# Minibinder substitutions against a putative pterin-4-alpha-carbinolamine dehydratase

The target is a putative bacterial pterin-4-alpha-carbinolamine dehydratase.

Target sequence: MTNVCDLTDRKCKPCEGGVPPLEMEEAEKLLKQLEQGWQLADNKISRTFSFKNYYQTMAFVNAIAWVSHREDHHPDMMVGYDWCRVEYMTHAIGGLSENDFICAAKVDMLFKS

Starting minibinder: GKKRVRLRITVRKDEDDNDYDIKVTQRDDDEEDEFDMNLPWNDIKDPDDIKTIIDMLLRIVKIIAKTAGAASVKIFVRSYNPGTGQIEFEVEVE

Modelled complex:
């Protein structure tokens, strides 16, 4: 059951230090709410998106920049000619937070496969 | 209460720089925020470039509407300048 709408209804909240990262069970439940293609490894979630050309790739990158601006939560990105790898984690807590999944769900809304 | 988010989106094709300049101004409650984008284009008058921009903007609007818990989205074309290719949209989310 993919329910991206539940996460996309939410807004990222400041993540204060001293709060523990999500436990694996919680992170995996949130992962199931994302579109196919997100992977959880090394305290990160990541997905590589593919496009027709550089222009579609850069439109996607700019839209992610907008999400990052609005949520004040930023991914690491690697950008190629027709692909973009997006990675989320929360450095302040050394692992994954709900913010990582909220933003990933919004990034999913920017992509149409 | 009725919560409104208003957007003003200006899209301008810049032939000197080979990109599209896009400005998104968003106002929710009493706060106003502006975000600028620059999107490259391929120097060919390809309808897919325009479609890509419109699709991106519509997806941004969809995210805003979802986050705001909105029941409706209204989109108005406020102006179009065929000489410059500039289009201005106004979007109301409530």
């Amino acid at each position: 059951m993919t329910n991206v709408c539940d996460l996309t209804d939410r807004k990222c909240k400041p993540c204060e230090g001293g709060v523990p990262p999500l436990e694996m069970e919680e992170a995996e439940k949130l992962l199931k709410q994302l579109e196919q293609g997100w992977q959880l490894a090394d305290n990160k979630i990541s997905r590589t998106f593919s496009f027709k050309n550089y222009y579609q790739t850069m439109a996607f990158v700019n839209a992610i920049a907008w999400v990052s601006h609005r949520e004040d939560h930023h991914p690491d990105m690697m950008v190629g000619y027709d692909w973009c790898r997006v990675e989320y984690m929360t450095h302040a807590i050394g692992g994954l937070s709900e913010n990582d999944f909220i933003c990933a769900a919004k990034v999913d809304m920017l992509f149409k496969s | 209460g009725k919560k409104r988010v208003r957007l003003r989106i200006t899209v301008r094709k810049d032939e000197d720089d080979n990109d599209y300049d896009i400005k998104v101004t968003q106002r929710d409650d009493d706060e106003e925020d502006e975000f600028d984008m620059n999107l490259p284009w391929n120097d060919i008058k390809d309808p897919d470039d325009i479609k890509t921009i419109i699709d991106m903007l519509l997806r941004i609007v969809k995210i805003i509407a979802k986050t705001a818990g909105a029941a409706s989205v209204k989109i108005f074309v406020r102006s179009y300048n065929p000489g410059t290719g500039q289009i201005e949209f106004e979007v109301e989310v409530e």

All structures and binding outcomes here are computed predictions, and none has been checked by experiment.

1. The first trial makes the substitution Trp41Val in a binder loop, where the tryptophan only grazes the target's Tyr55. The variant is predicted to bind more tightly than the starting design and becomes the incumbent. Valine is just as marginal against Tyr55. Elsewhere, binder Lys66 gains a salt bridge to target Asp6 and leaves Cys5, while binder Pro40 leaves Tyr55. The loop may settle better without a bulky ring that the interface hardly uses.

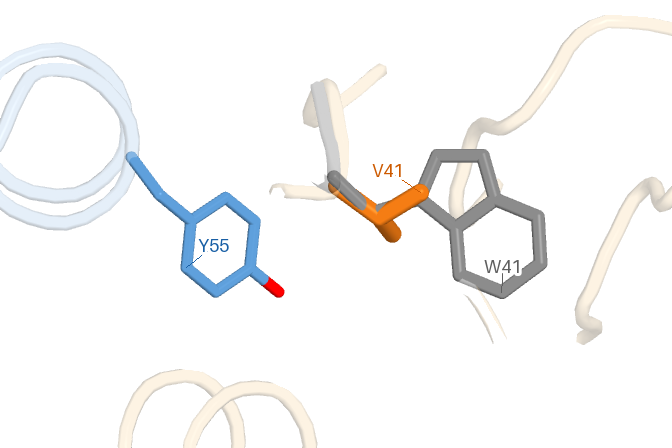
Trp41Val beside target Tyr55, with the old side chain gray, the new one orange and target residues blue. The close-ups each come from a single predicted structure, whose polar contacts are dashed; the description keeps to bonds found in a majority of the models.

2. Ile60Leu changes a residue in the binder's first helix that rests against target Ala63 and Trp66. The result is a large predicted loss. Leucine keeps both partners and reaches Leu110, but binder Met56 loses target Ala59, binder Ile63 loses Trp66, and binder Thr67 loses its hydrogen bond to the backbone of target Thr8. Moving the branch point of the side chain probably disturbs how the whole helix sits.

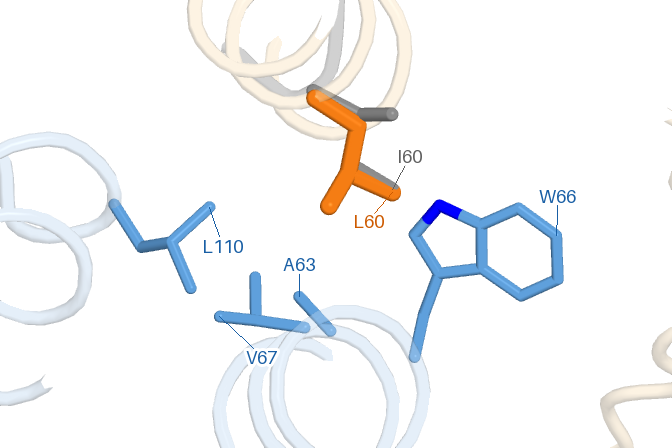
Ile60Leu with target Ala63, Trp66, Val67 and Leu110.

3. Thr67Asp replaces a threonine on the same binder helix that hydrogen-bonds to target Lys106 and the Thr8 backbone. This design is predicted to bind much more weakly. The aspartate touches target Lys11 and forms salt bridges with Arg70 and Lys106, but lies near the negative Glu71. Binder Asp28 and Asp33 both lose their salt bridges to Arg70, so the new charge seems to compete for an arginine that was already well paired.

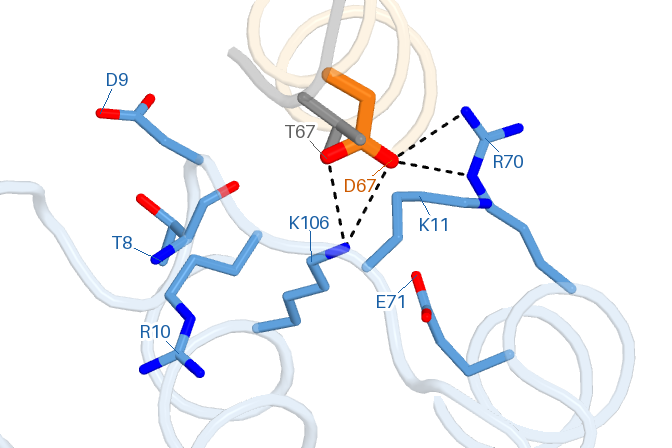
Thr67Asp among target Thr8, Asp9, Arg10, Lys11, Arg70, Glu71 and Lys106.

4. On the binder's second strand, Gln26Leu replaces an amide that hydrogen-bonds to target Arg70. A large predicted loss follows. Leucine lies against target Trp66 instead, and the pose shifts: binder Asp33 loses Arg70, binder Arg59 loses its bond to the Met109 backbone, and binder Asp49 picks up target Lys52 and Asn53. A hydrocarbon cannot accept a hydrogen bond from arginine, which likely weakens the polar network positioning this edge of the sheet.

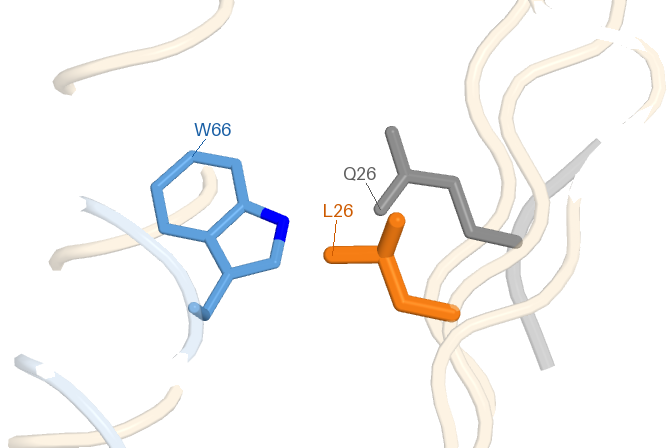
Gln26Leu near target Trp66, with the old binder superposed on the new pose.

5. Pro40Phe sits in the binder's third strand, where the proline contacts target Met58. The variant is predicted to bind far more weakly than the incumbent. It cannot be placed reliably on the target, so there are no new contacts to interpret. Phenylalanine is much larger and lacks proline's restraint on the backbone, and either difference could matter.

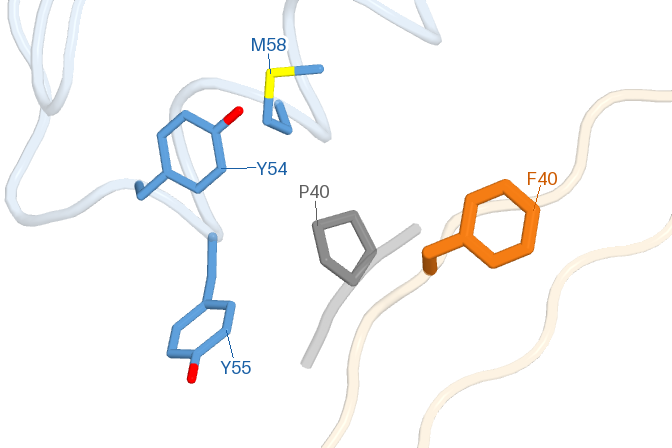
Pro40Phe with target Tyr54, Tyr55 and Met58.

6. Ile60Tyr puts an aromatic ring in place of the binder isoleucine that meets target Ala63 and Trp66. The predicted loss is large. Tyrosine keeps Trp66 but leaves Ala63 and extends to Val67 and Arg70. Binder Gln26 and Asp33 lose their bonds to that arginine, and binder Phe35 loses target Ala65. The ring appears to intrude on the sheet's contacts. Together with the leucine result, this suggests a site fitted closely to isoleucine's shape.

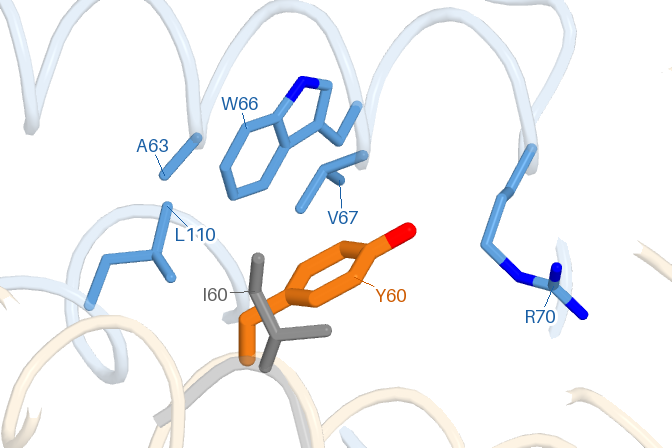
Ile60Tyr with target Ala63, Trp66, Val67, Arg70 and Leu110.

7. Asn42Phe alters a binder loop residue that leans against target Tyr55. The design is predicted to bind much more weakly. Although an aromatic pair might seem attractive, phenylalanine finds no consistent partner on the target, and binder Ile63 also loses Trp66. Asparagine may support a loop conformation that phenylalanine cannot, though the contacts alone do not establish this.

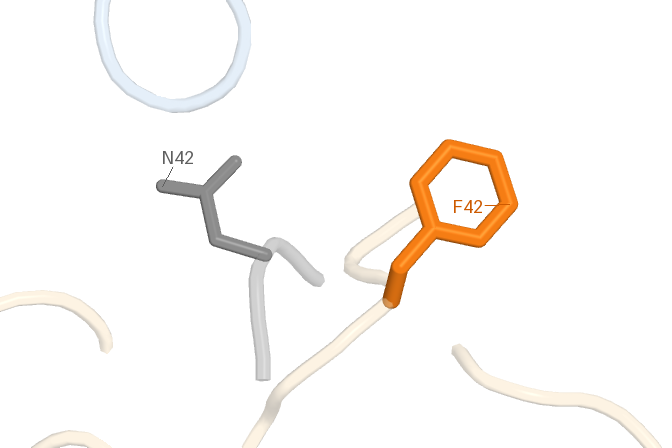
Asn42Phe, with the old binder superposed on the new pose and no target residue near enough to draw.

8. Ile63Val shortens a binder helix residue nestled among target Trp66, Lys106, Met109 and Leu110. This is a predicted loss, though a milder one than the preceding losses. Valine keeps Lys106, Met109 and Leu110 but no longer reaches Trp66, and binder Thr67 loses its bond to the Thr8 backbone. Isoleucine's extra carbon probably fills the hydrophobic space beside the indole.

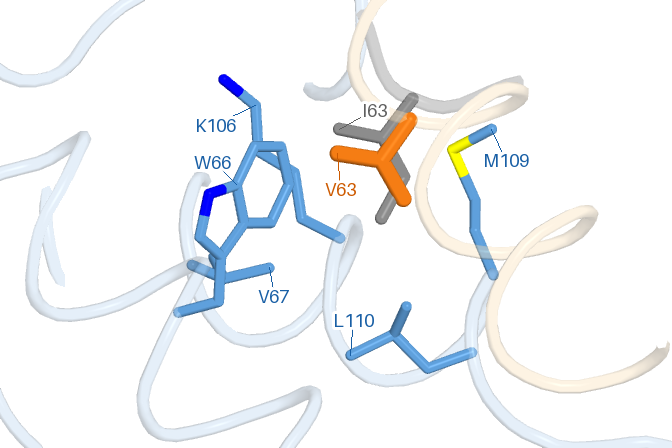
Ile63Val with target Trp66, Val67, Lys106, Met109 and Leu110.

9. Phe35Ser takes a ring from the binder's third strand, where it covers target Ala65, Trp66 and His69. The variant is predicted to bind far more weakly. No dependable arrangement of the complex emerges. A small hydroxyl side chain would leave this stretch of target helix uncovered, plausibly removing an anchor for the sheet.

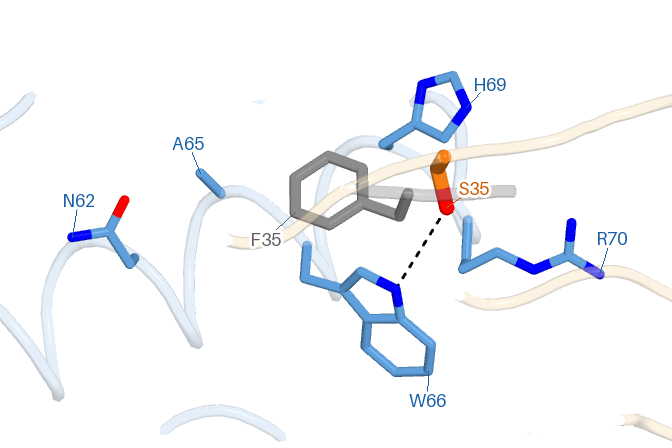
Phe35Ser with target Asn62, Ala65, Trp66, His69 and Arg70.

10. Asp49Thr changes a residue early in the binder's first helix, which touches target Tyr55 and forms a backbone hydrogen bond with it. The outcome is a predicted gain, and this design, which also carries Val41, becomes the incumbent. Threonine makes no persistent contact with the target, so the contacts do not explain the improvement. Removing a charge at the interface rim might lower the cost of shedding water, but that is conjecture.

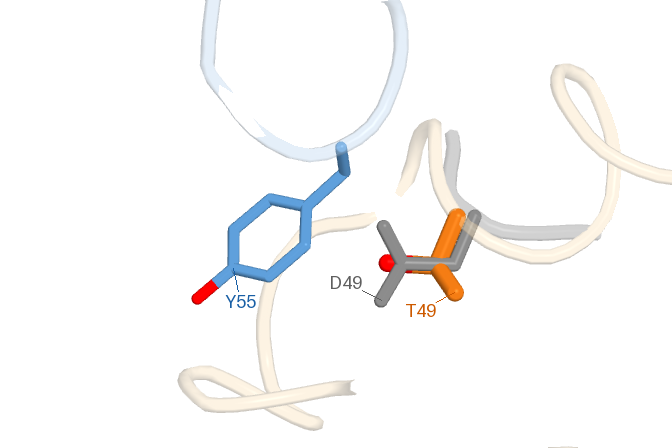
Asp49Thr near target Tyr55.

11. Thr67Asp is now tried on the new incumbent, whose threonine still hydrogen-bonds to target Lys106 and the Thr8 backbone. It is predicted to bind much more weakly. As in trial 3, the aspartate pairs with Arg70 and Lys106 while approaching Glu71, and binder Asp28 and Asp33 lose Arg70. The recurrence supports the inference that these salt bridges come at the expense of better ones.

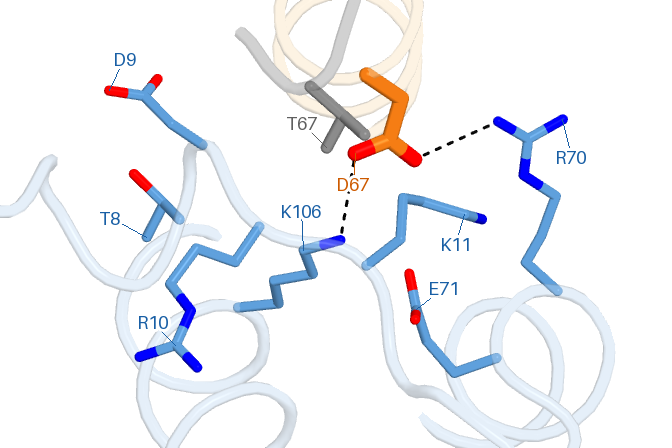
Thr67Asp with target Thr8, Asp9, Arg10, Lys11, Arg70, Glu71 and Lys106.

12. Ile60Leu is also applied to this incumbent, where the binder isoleucine still lies against target Ala63 and Trp66. The predicted loss is large. This time the binder's placement is too uncertain for contacts to be read. Leucine has isoleucine's size and much the same hydrophobicity, so shape is again the likely difficulty.

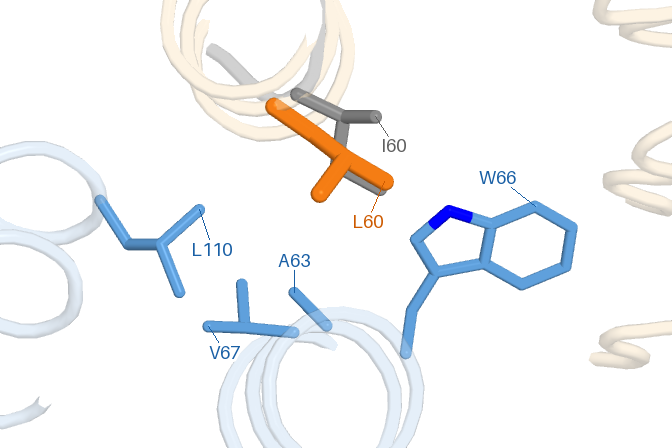
Ile60Leu near target Ala63, Trp66, Val67 and Leu110.

13. Asn38Ile changes a residue on the binder's third strand that only brushes target Asn62. The variant is predicted to bind far more weakly. Isoleucine makes the same slight contact and nothing else changes appreciably, leaving the result unexplained by the contacts. The polar side chain may matter to the binder's own conformation or solvation.

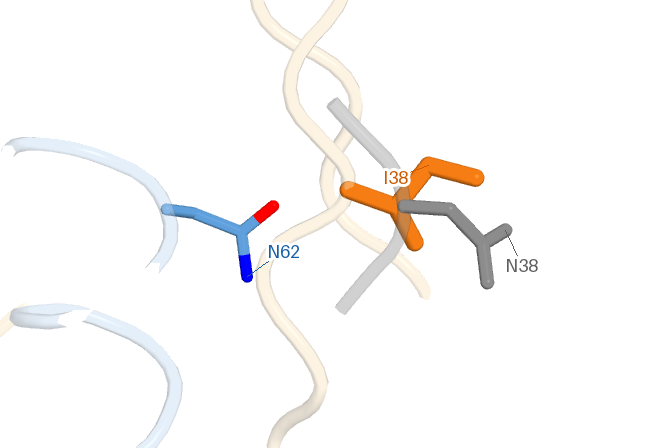
Asn38Ile beside target Asn62.

14. Phe35Leu offers an aliphatic side chain in place of the binder ring lying over target Ala65, Trp66 and His69. It brings a large predicted loss. As with serine, the complex has no trustworthy pose. Hydrophobicity alone seems insufficient here, and the broad, flat face of phenylalanine is probably what suits the neighbouring tryptophan and histidine.

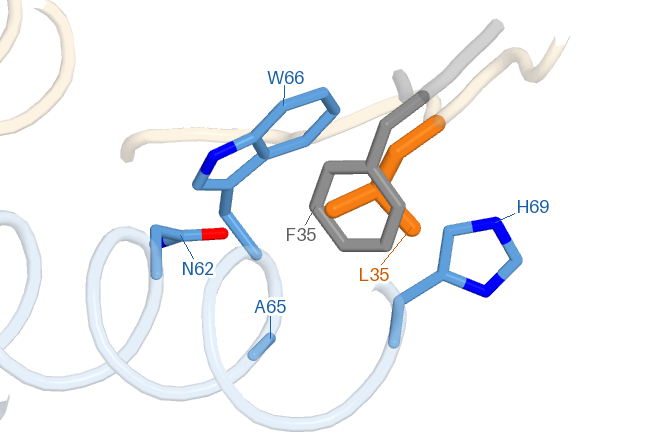
Phe35Leu with target Asn62, Ala65, Trp66 and His69.

15. Met56Ile replaces a methionine in the binder's first helix that spans target Ala59 and Ala63. This design is predicted to bind much more weakly. Isoleucine retains Ala59 but falls short of Ala63. Alanines make a low patch on the target helix, and a long, flexible side chain likely lies along it better than a short, branched one.

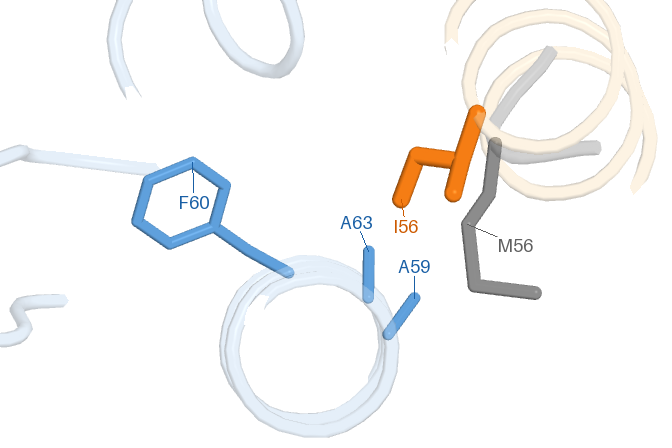
Met56Ile with target Ala59, Phe60 and Ala63.

16. Leu39Met lengthens a residue on the binder's third strand that contacts target Asn62. The result is a large predicted loss. Methionine keeps Asn62 and adds Ala59, so the contacts give no obvious cause. Leucine's compact, branched shape may support the local packing better than a more flexible chain.

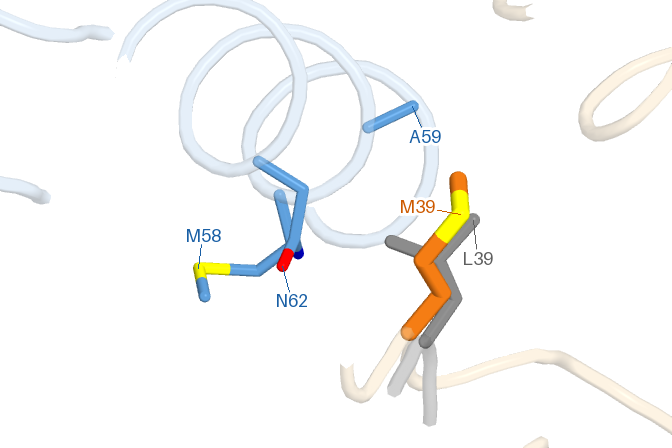
Leu39Met with target Met58, Ala59 and Asn62.

The best design overall is the incumbent from trial 10, carrying Trp41Val and Asp49Thr. It is predicted to bind much more tightly than the starting design, and its modelled interface is a confident one.

Final sequence: GKKRVRLRITVRKDEDDNDYDIKVTQRDDDEEDEFDMNLPVNDIKDPDTIKTIIDMLLRIVKIIAKTAGAASVKIFVRSYNPGTGQIEFEVEVE

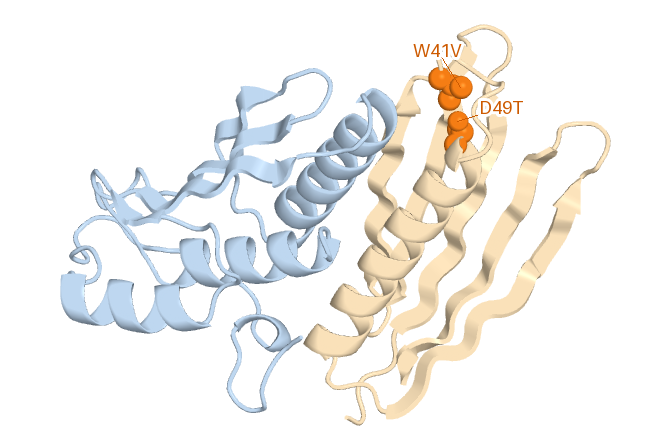
The whole final complex, with the target pale blue, the binder pale orange and the side chains that differ from the start as orange spheres.

The predictions favor a binder that closely encloses the target's Trp66 with hydrophobic side chains. From the sheet, that means an aromatic Phe35, which also covers Ala65 and His69. From the helix, it means isoleucines at 60 and 63, the latter also reaching Met109 and Leu110, and a long Met56 across target Ala59 and Ala63. Binder Met37 and Ile64 touch Trp66 too, but were not varied.

Around this core, the predictions favor specific polar partners. Target Arg70 is held by binder Gln26, Asp28 and Asp33, while a neutral Thr67 hydrogen-bonds to target Lys106 and the Thr8 backbone. Binder Lys66, also untested, pairs with target Asp6 and Asp9. Along target Tyr55, Met58 and Asn62, the binder's Asn38, Leu39, Pro40 and Asn42 each fare better than the one replacement tried.

The modelled results argue against an acid at binder position 67, a hydrocarbon at 26, rings at 40, 42 or 60, and even conservative reshaping of the hydrophobic core. Extra contacts are no guarantee of a predicted gain. Both predicted gains instead come from the rim near target Tyr55, where a smaller Val41 and an uncharged Thr49 make little or no contact themselves.